Interviewer: The target is an HPt domain-containing protein from Nitrosopumilus: MSDEFLAVATREIGEDLAGLEAIFTICKNDRDVISNADNFQKHTHKIRGLAPMMGKASLGKISGSLDTLLKTVLPGNDVDGIFDLLSEILPFMKSLMADDACDFLAVEEKISKIQNVSN

The starting nanobody is: QVQLQESGGGLVQAGGSLRLSCAASGRTISDFAMGWFRQAPGKEREFVAAIKRFSGRTNYADSVKGRFTISRDNAKNTVYLQMNSLKPEDTAVYYCAADLLGLRRDEYDYWGQGTQVTVSS

A model of the two together, with the target as the first chain:
Amino acid sequence: MSDEFLAVATREIGEDLAGLEAIFTICKNDRDVISNADNFQKHTHKIRGLAPMMGKASLGKISGSLDTLLKTVLPGNDVDGIFDLLSEILPFMKSLMADDACDFLAVEEKISKIQNVSN
Amino acid sequence: QVQLQESGGGLVQAGGSLRLSCAASGRTISDFAMGWFRQAPGKEREFVAAIKRFSGRTNYADSVKGRFTISRDNAKNTVYLQMNSLKPEDTAVYYCAADLLGLRRDEYDYWGQGTQVTVSS
């Protein structure tokens, strides 16, 4: 990978994380999150694709789990606590850019339980 | 791994106040959502209060709202529970707990040893 490619990808992931935060800032409750799922999903989709290329595999997996939740679970179900989930997950994703995946497995497992409830 | 140690329990008269502390070691409390739970003799452990890791949002059991306040001091690596207007039914062993997300009351991963609070009438 060229240094120029890595710099552009880093900037784009940063912009998508800021986009997620900006959307979340206007949400007040679970209903607002669900109403904005498409807007959230376009950012999580891009991060899902870019983060592994940056060597941020943990961010990529978290983004993928969240992307799936936003795309396939929220439109078909009421998910209690999605606002509280995002209030903690979005800053966690930001921290994965700056730090290793020291808590990744535990966090990913908690997200996966939400996805499994609809089965 | 994080280790949690509660202190500040004791005997207090109804209407009184008490402040519990939870000192953490091994890891910083800024890595966790923090919570307080309690267990009275013959009862199941129940949720008391929590503070989220990132948002700082606090949640309380209905039985303690307006009387108890959870707070954290990252510089001292310590979480507090300020307990005011204490009642005999607040008598219990109080436990500090930590979790990476703190979304569910039954999913806290790390626990202290507990401190006894006894409220006399």
């Amino acid at each position: 990978m060229s240094d120029e490619f890595l710099a552009v990808a880093t900037r784009e992931i940063g912009e998508d994380l800021a986009g997620l935060e900006a959307i979340f800032t206007i949400c007040k409750n679970d209903r607002d999150v669900i109403s904005n799922a498409d807007n959230f999903q376009k950012h999580t989709h891009k991060i899902r694709g870019l983060a592994p290329m940056m060597g941020k595999a943990s961010l990529g997996k978290i983004s993928g789990s969240l992307d799936t939740l936003l795309k396939t679970v929220l439109p078909g179900n009421d998910v209690d606590g999605i606002f509280d989930l995002l209030s903690e997950i979005l800053p966690f994703m930001k921290s994965l850019m700056a730090d290793d995946a020291c808590d990744f497995l535990a966090v990913e497992e908690k997200i996966s339980k939400i996805q499994n409830v609809s089965n | 791994q994080v280790q949690l140690q509660e202190s500040g329990g004791g005997l207090v008269q109804a209407g009184g106040s008490l402040r519990l502390s939870c000192a953490a070691s091994g890891r910083t409390i800024s890595d966790f959502a923090m919570g307080w739970f309690r267990q009275a003799p013959g009862k199941e452990r129940e949720f008391v209060a929590a503070i989220k890791r990132f948002s700082g949002r606090t949640n309380y059991a209905d039985s303690v709202k307006g009387r108890f306040t959870i707070s954290r001091d990252n510089a001292k690596n310590t979480v507090y529970l300020q307990m005011n207007s204490l009642k005999p039914e607040d008598t219990a062993v109080y436990y500090c707990a930590a979790d990476l997300l703190g979304l569910r009351r039954d999913e806290y991963d790390y626990w202290g040893q507990g401190t006894q609070v006894t409220v006399s009438s």

How does it sit?

Designer: All structures and outcomes here are computed predictions, not measurements. Numbering runs sequentially along each chain. CDR2 gathers around the target's helical E88 and D84, CDR3 reaches from the target's L85 to its K110 and K113, and CDR1 meets D103 in a target loop.

Interviewer: What does F54M do in CDR2?

Designer: F54 rests against target E88, P91 and F92, with a backbone hydrogen bond to E88. The replacement is computed to be unfavorable. No reliable pose emerges, but that patch may prefer a flat ring to a flexible chain.

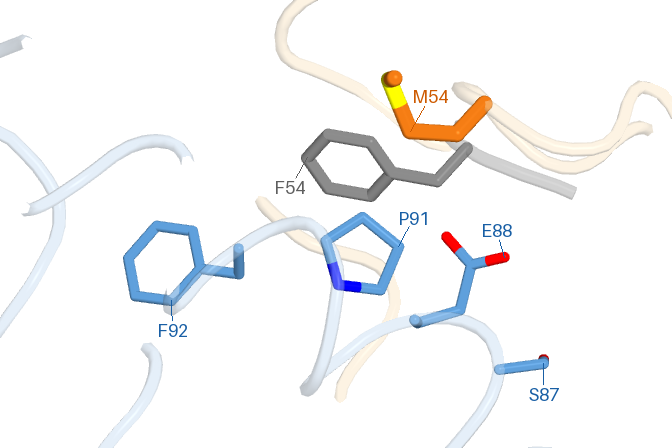
F54M overlaid on the earlier pose, with the old side chain gray, the new one orange, and target E88, P91 and F92 blue. Dashes in these pictures mark polar contacts in a single prediction; the text goes by what most predictions agree on, which may be fewer bonds.

Interviewer: And R27F in CDR1?

Designer: R27 forms a salt bridge with target D103. The variant is a poorer predicted binder. Its placement is uncertain, though phenylalanine cannot supply that charge pairing.

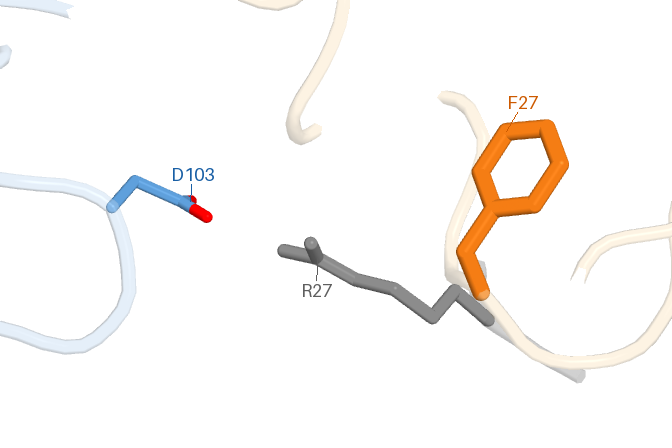
R27F overlaid on the earlier pose, beside target D103.

Interviewer: What about L103V in CDR3?

Designer: The binder's L103 touches target D84 and L85. Valine is expected to help, and is carried forward. It keeps the L85 contact, and perhaps fits more easily beside the charged D84.

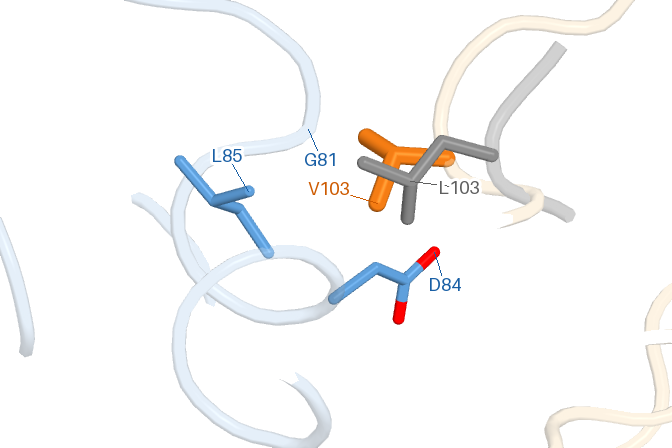
L103V with target G81, D84 and L85.

Interviewer: How does F54R fare?

Designer: It replaces the ring lying on target E88, P91 and F92, and is expected to hurt badly. No dependable pose results. Presumably a positive charge near E88 cannot substitute for aromatic packing.

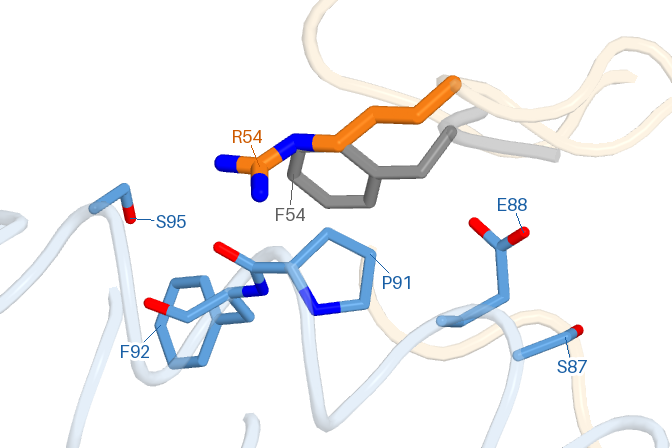
F54R overlaid on the earlier pose, near target E88, P91 and F92.

Interviewer: And F54L/D99L?

Designer: That changes the same ring along with CDR3's D99, which pairs with target K110. The result is a far poorer predicted binder that cannot be placed confidently. Lost packing, a lost salt bridge or both could be responsible.

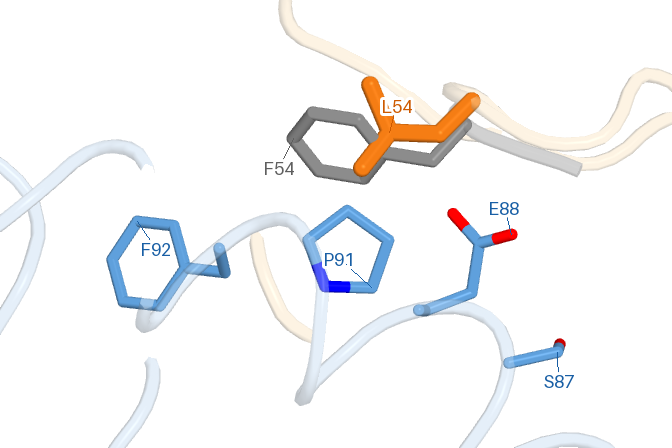
F54L overlaid on the earlier pose, near target E88, P91 and F92.

Interviewer: What happens with K52F?

Designer: K52 in CDR2 lies against target D84 and E88. The replacement is computed to be strongly favorable, and joins L103V in the best design so far. Phenylalanine touches the same residues, suggesting that this spot rewards packing over charge. Binder R53 takes over the bridge to target D103 from R27, while binder R57 and N59 gain hydrogen bonds to target S87 and D84. Binder L100 and L101 lose touch with target D103 and I89, respectively.

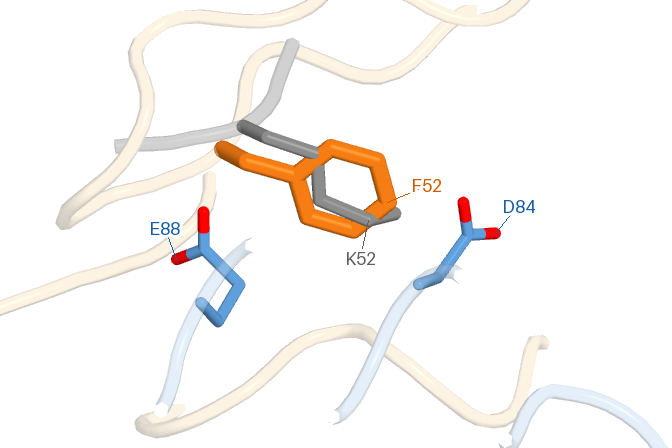
K52F with target D84 and E88.

Interviewer: What about R53K next door?

Designer: R53 bridges to target D103 and makes a backbone hydrogen bond to target E88. Lysine is expected to hurt. Both interactions survive, and binder L101 gains contact with target V107, so the contacts don't explain the decline.

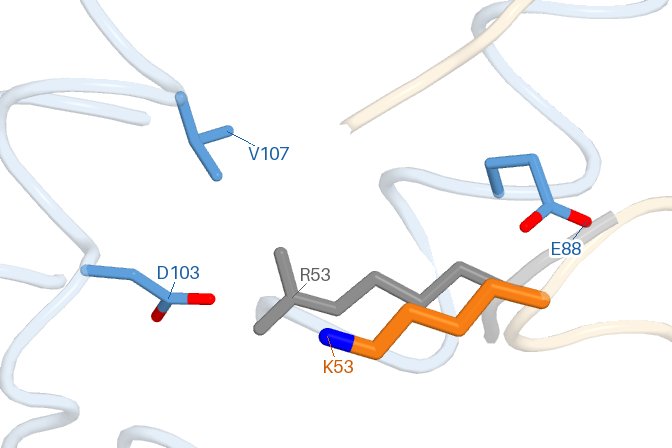
R53K with target E88, D103 and V107.

Interviewer: And R104I in CDR3?

Designer: R104 hydrogen-bonds to the backbone of target D80 and leans on target V117. The variant is a poorer predicted binder. Isoleucine only grazes target K113 and I114, and salt bridges rearrange elsewhere. Arginine's reach and polar tip are probably missed.

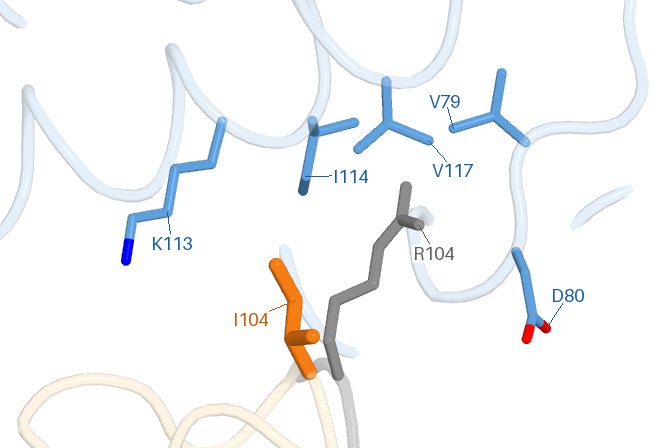
R104I with target D80, K113, I114 and V117.

Interviewer: What does the D109M trial show?

Designer: D109 in CDR3 forms a salt bridge with target K110. Methionine is computed to be unfavorable. It still touches the lysine but cannot complement its charge, a likely cost, although several other contacts also shift.

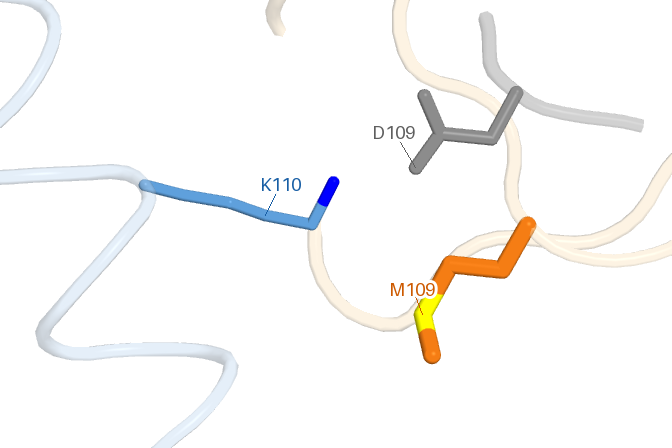
D109M with target K110.

Interviewer: How about L101V?

Designer: L101 in CDR3 sits against target K110. Valine is expected to hurt considerably. It touches target V107 and K110, while binder L100 leaves target A106 and binder V103 trades target D84 for I114. The shorter, beta-branched side chain may reseat the loop, but the contacts hardly explain so large an effect.

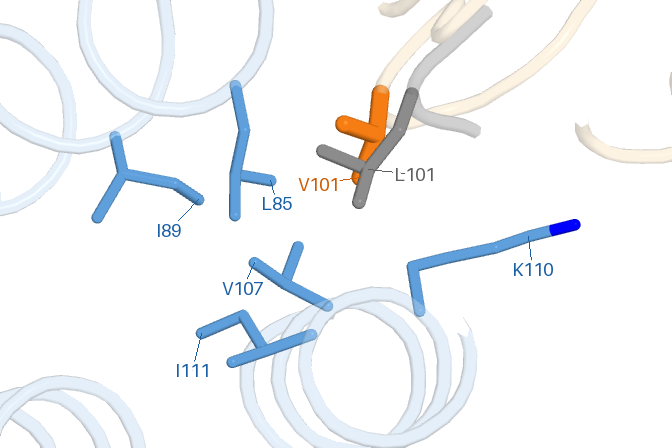
L101V with target L85, I89, V107 and K110.

Interviewer: And R104L?

Designer: This again replaces the arginine reaching target D80 and V117, and it is computed to be unfavorable. Leucine settles against target I114, and binder R27 and E107 gain salt bridges, which apparently do not make up for arginine's contacts.

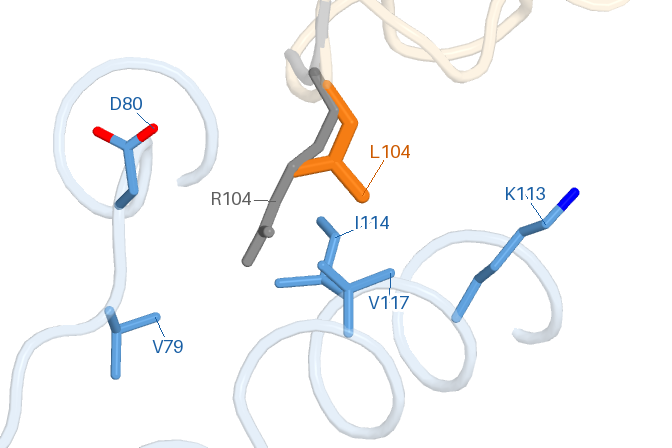
R104L with target D80, I114 and V117.

Interviewer: What does L101R do?

Designer: It swaps out the leucine resting on target K110, giving a much poorer predicted binder. There is no trustworthy pose, but a positive charge plausibly suits neither that lysine nor the hydrophobic residues nearby.

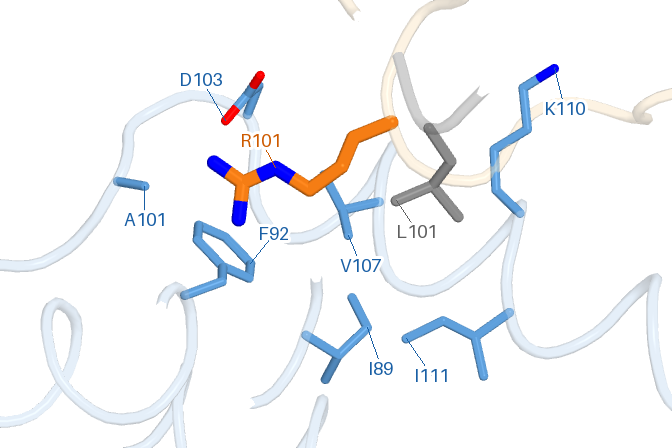
L101R overlaid on the earlier pose, near target I89, V107 and K110.

Interviewer: And L100V/E107D, both in CDR3?

Designer: L100 touches target A106, and E107 makes a backbone hydrogen bond to target K110. The pair is expected to help, and enters the best design so far. V100 touches both A106 and K110. D107 keeps the hydrogen bond and adds packing and salt bridges with target K110 and K113, while binder D99 also nestles against K110. Closer charge pairing may be the reason, though neither replacement can be credited alone.

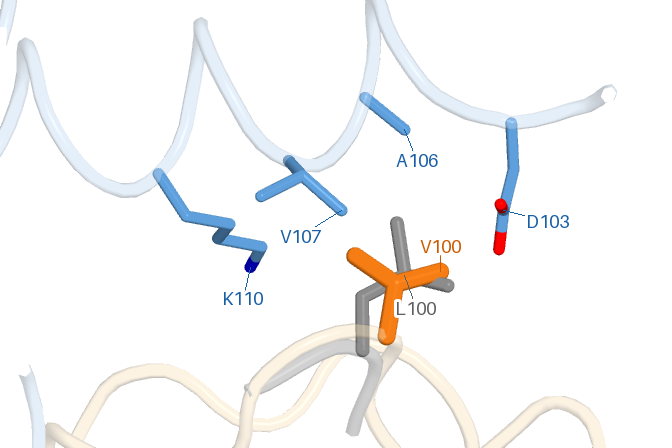
L100V with target A106, V107 and K110.

Interviewer: What about R105P?

Designer: R105 in CDR3 has no lasting contact with the target. Proline is computed to be roughly neutral, and is not kept. It has no steady partner either, which probably explains the indifference, though binder V100 gains contact with target V107.

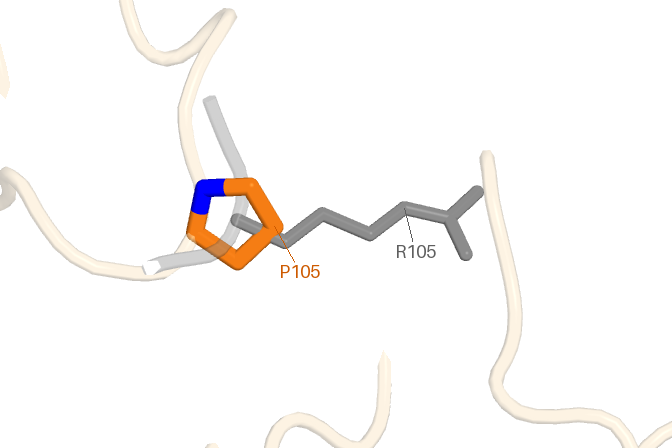
R105P, with no target residue close enough to draw.

Interviewer: And T28S in CDR1?

Designer: T28 also lacks a steady target partner. Serine is expected to make little difference, so threonine stays. Binder V100 again picks up target V107, but serine itself seems to lie outside the interface.

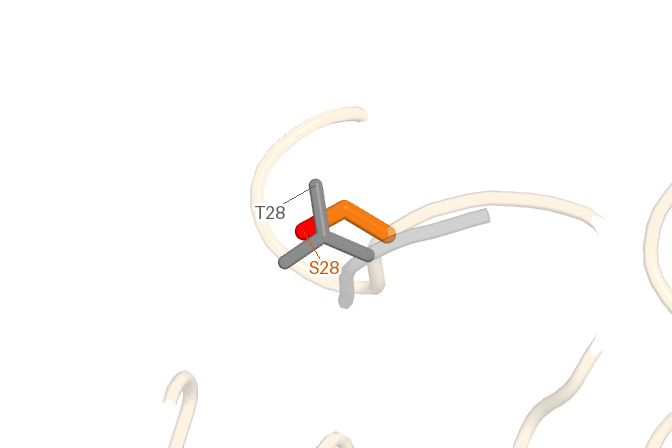
T28S, with no target residue within drawing range.

Interviewer: How does F52L compare?

Designer: F52 lies against target D84 and E88. The variant is about as good a predicted binder, and phenylalanine stays. Leucine holds both contacts, with small shifts around binder V100 and V103, so hydrophobic bulk seems sufficient here without a ring.

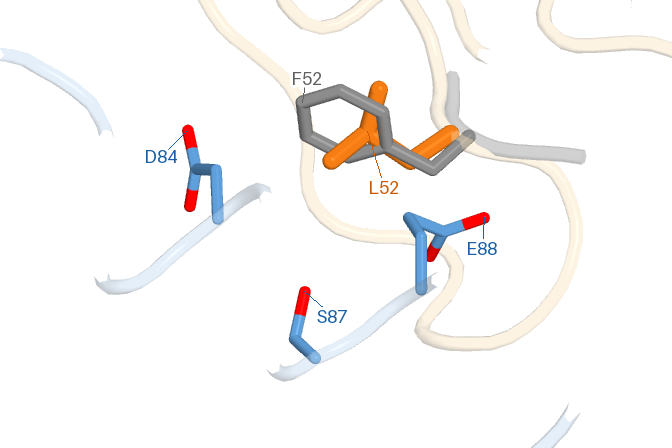
F52L with target D84, S87 and E88.

Interviewer: Which design comes out best overall?

Designer: K52F/L100V/L103V/E107D is a far better predicted binder than the start, with moderate confidence in its modelled interface. Its sequence is: QVQLQESGGGLVQAGGSLRLSCAASGRTISDFAMGWFRQAPGKEREFVAAIFRFSGRTNYADSVKGRFTISRDNAKNTVYLQMNSLKPEDTAVYYCAADVLGVRRDDYDYWGQGTQVTVSS

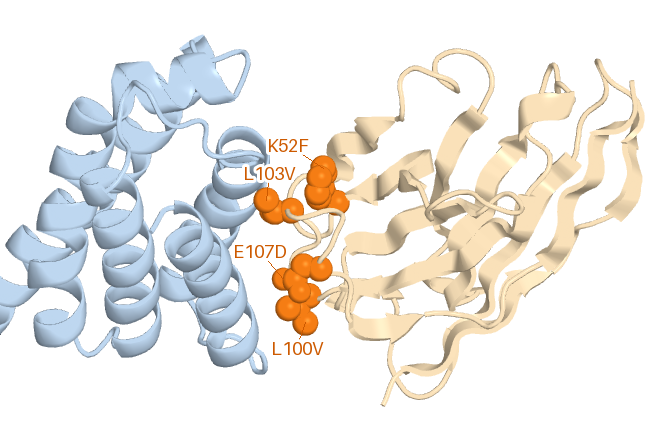
The final complex, with the target pale blue, the binder pale orange, and side chains differing from the start as orange spheres.

Interviewer: So what does this target want from a binder?

Designer: The predictions favor two gripping regions. In CDR2, they favor a bulky hydrophobic residue at 52 against target D84 and E88, arginine at 53 toward target D103, and phenylalanine at 54 on target P91 and F92. Binder S55, R57 and N59 add polar contacts, though no trial varies them.

In CDR3, they favor aspartates at 99, 107 and 109 around target K110, with 107 also reaching target K113. Alongside go valines at 100 and 103, leucine at 101, and arginine at 104 toward target I114 and V117. The evidence for binder positions 99, 100 and 107 comes only from paired replacements.

They argue against giving up the binder's ring at 54, shortening or charging L101, substituting lysine for R53, or trading the charged R27, R104 or D109 for a hydrophobic side chain.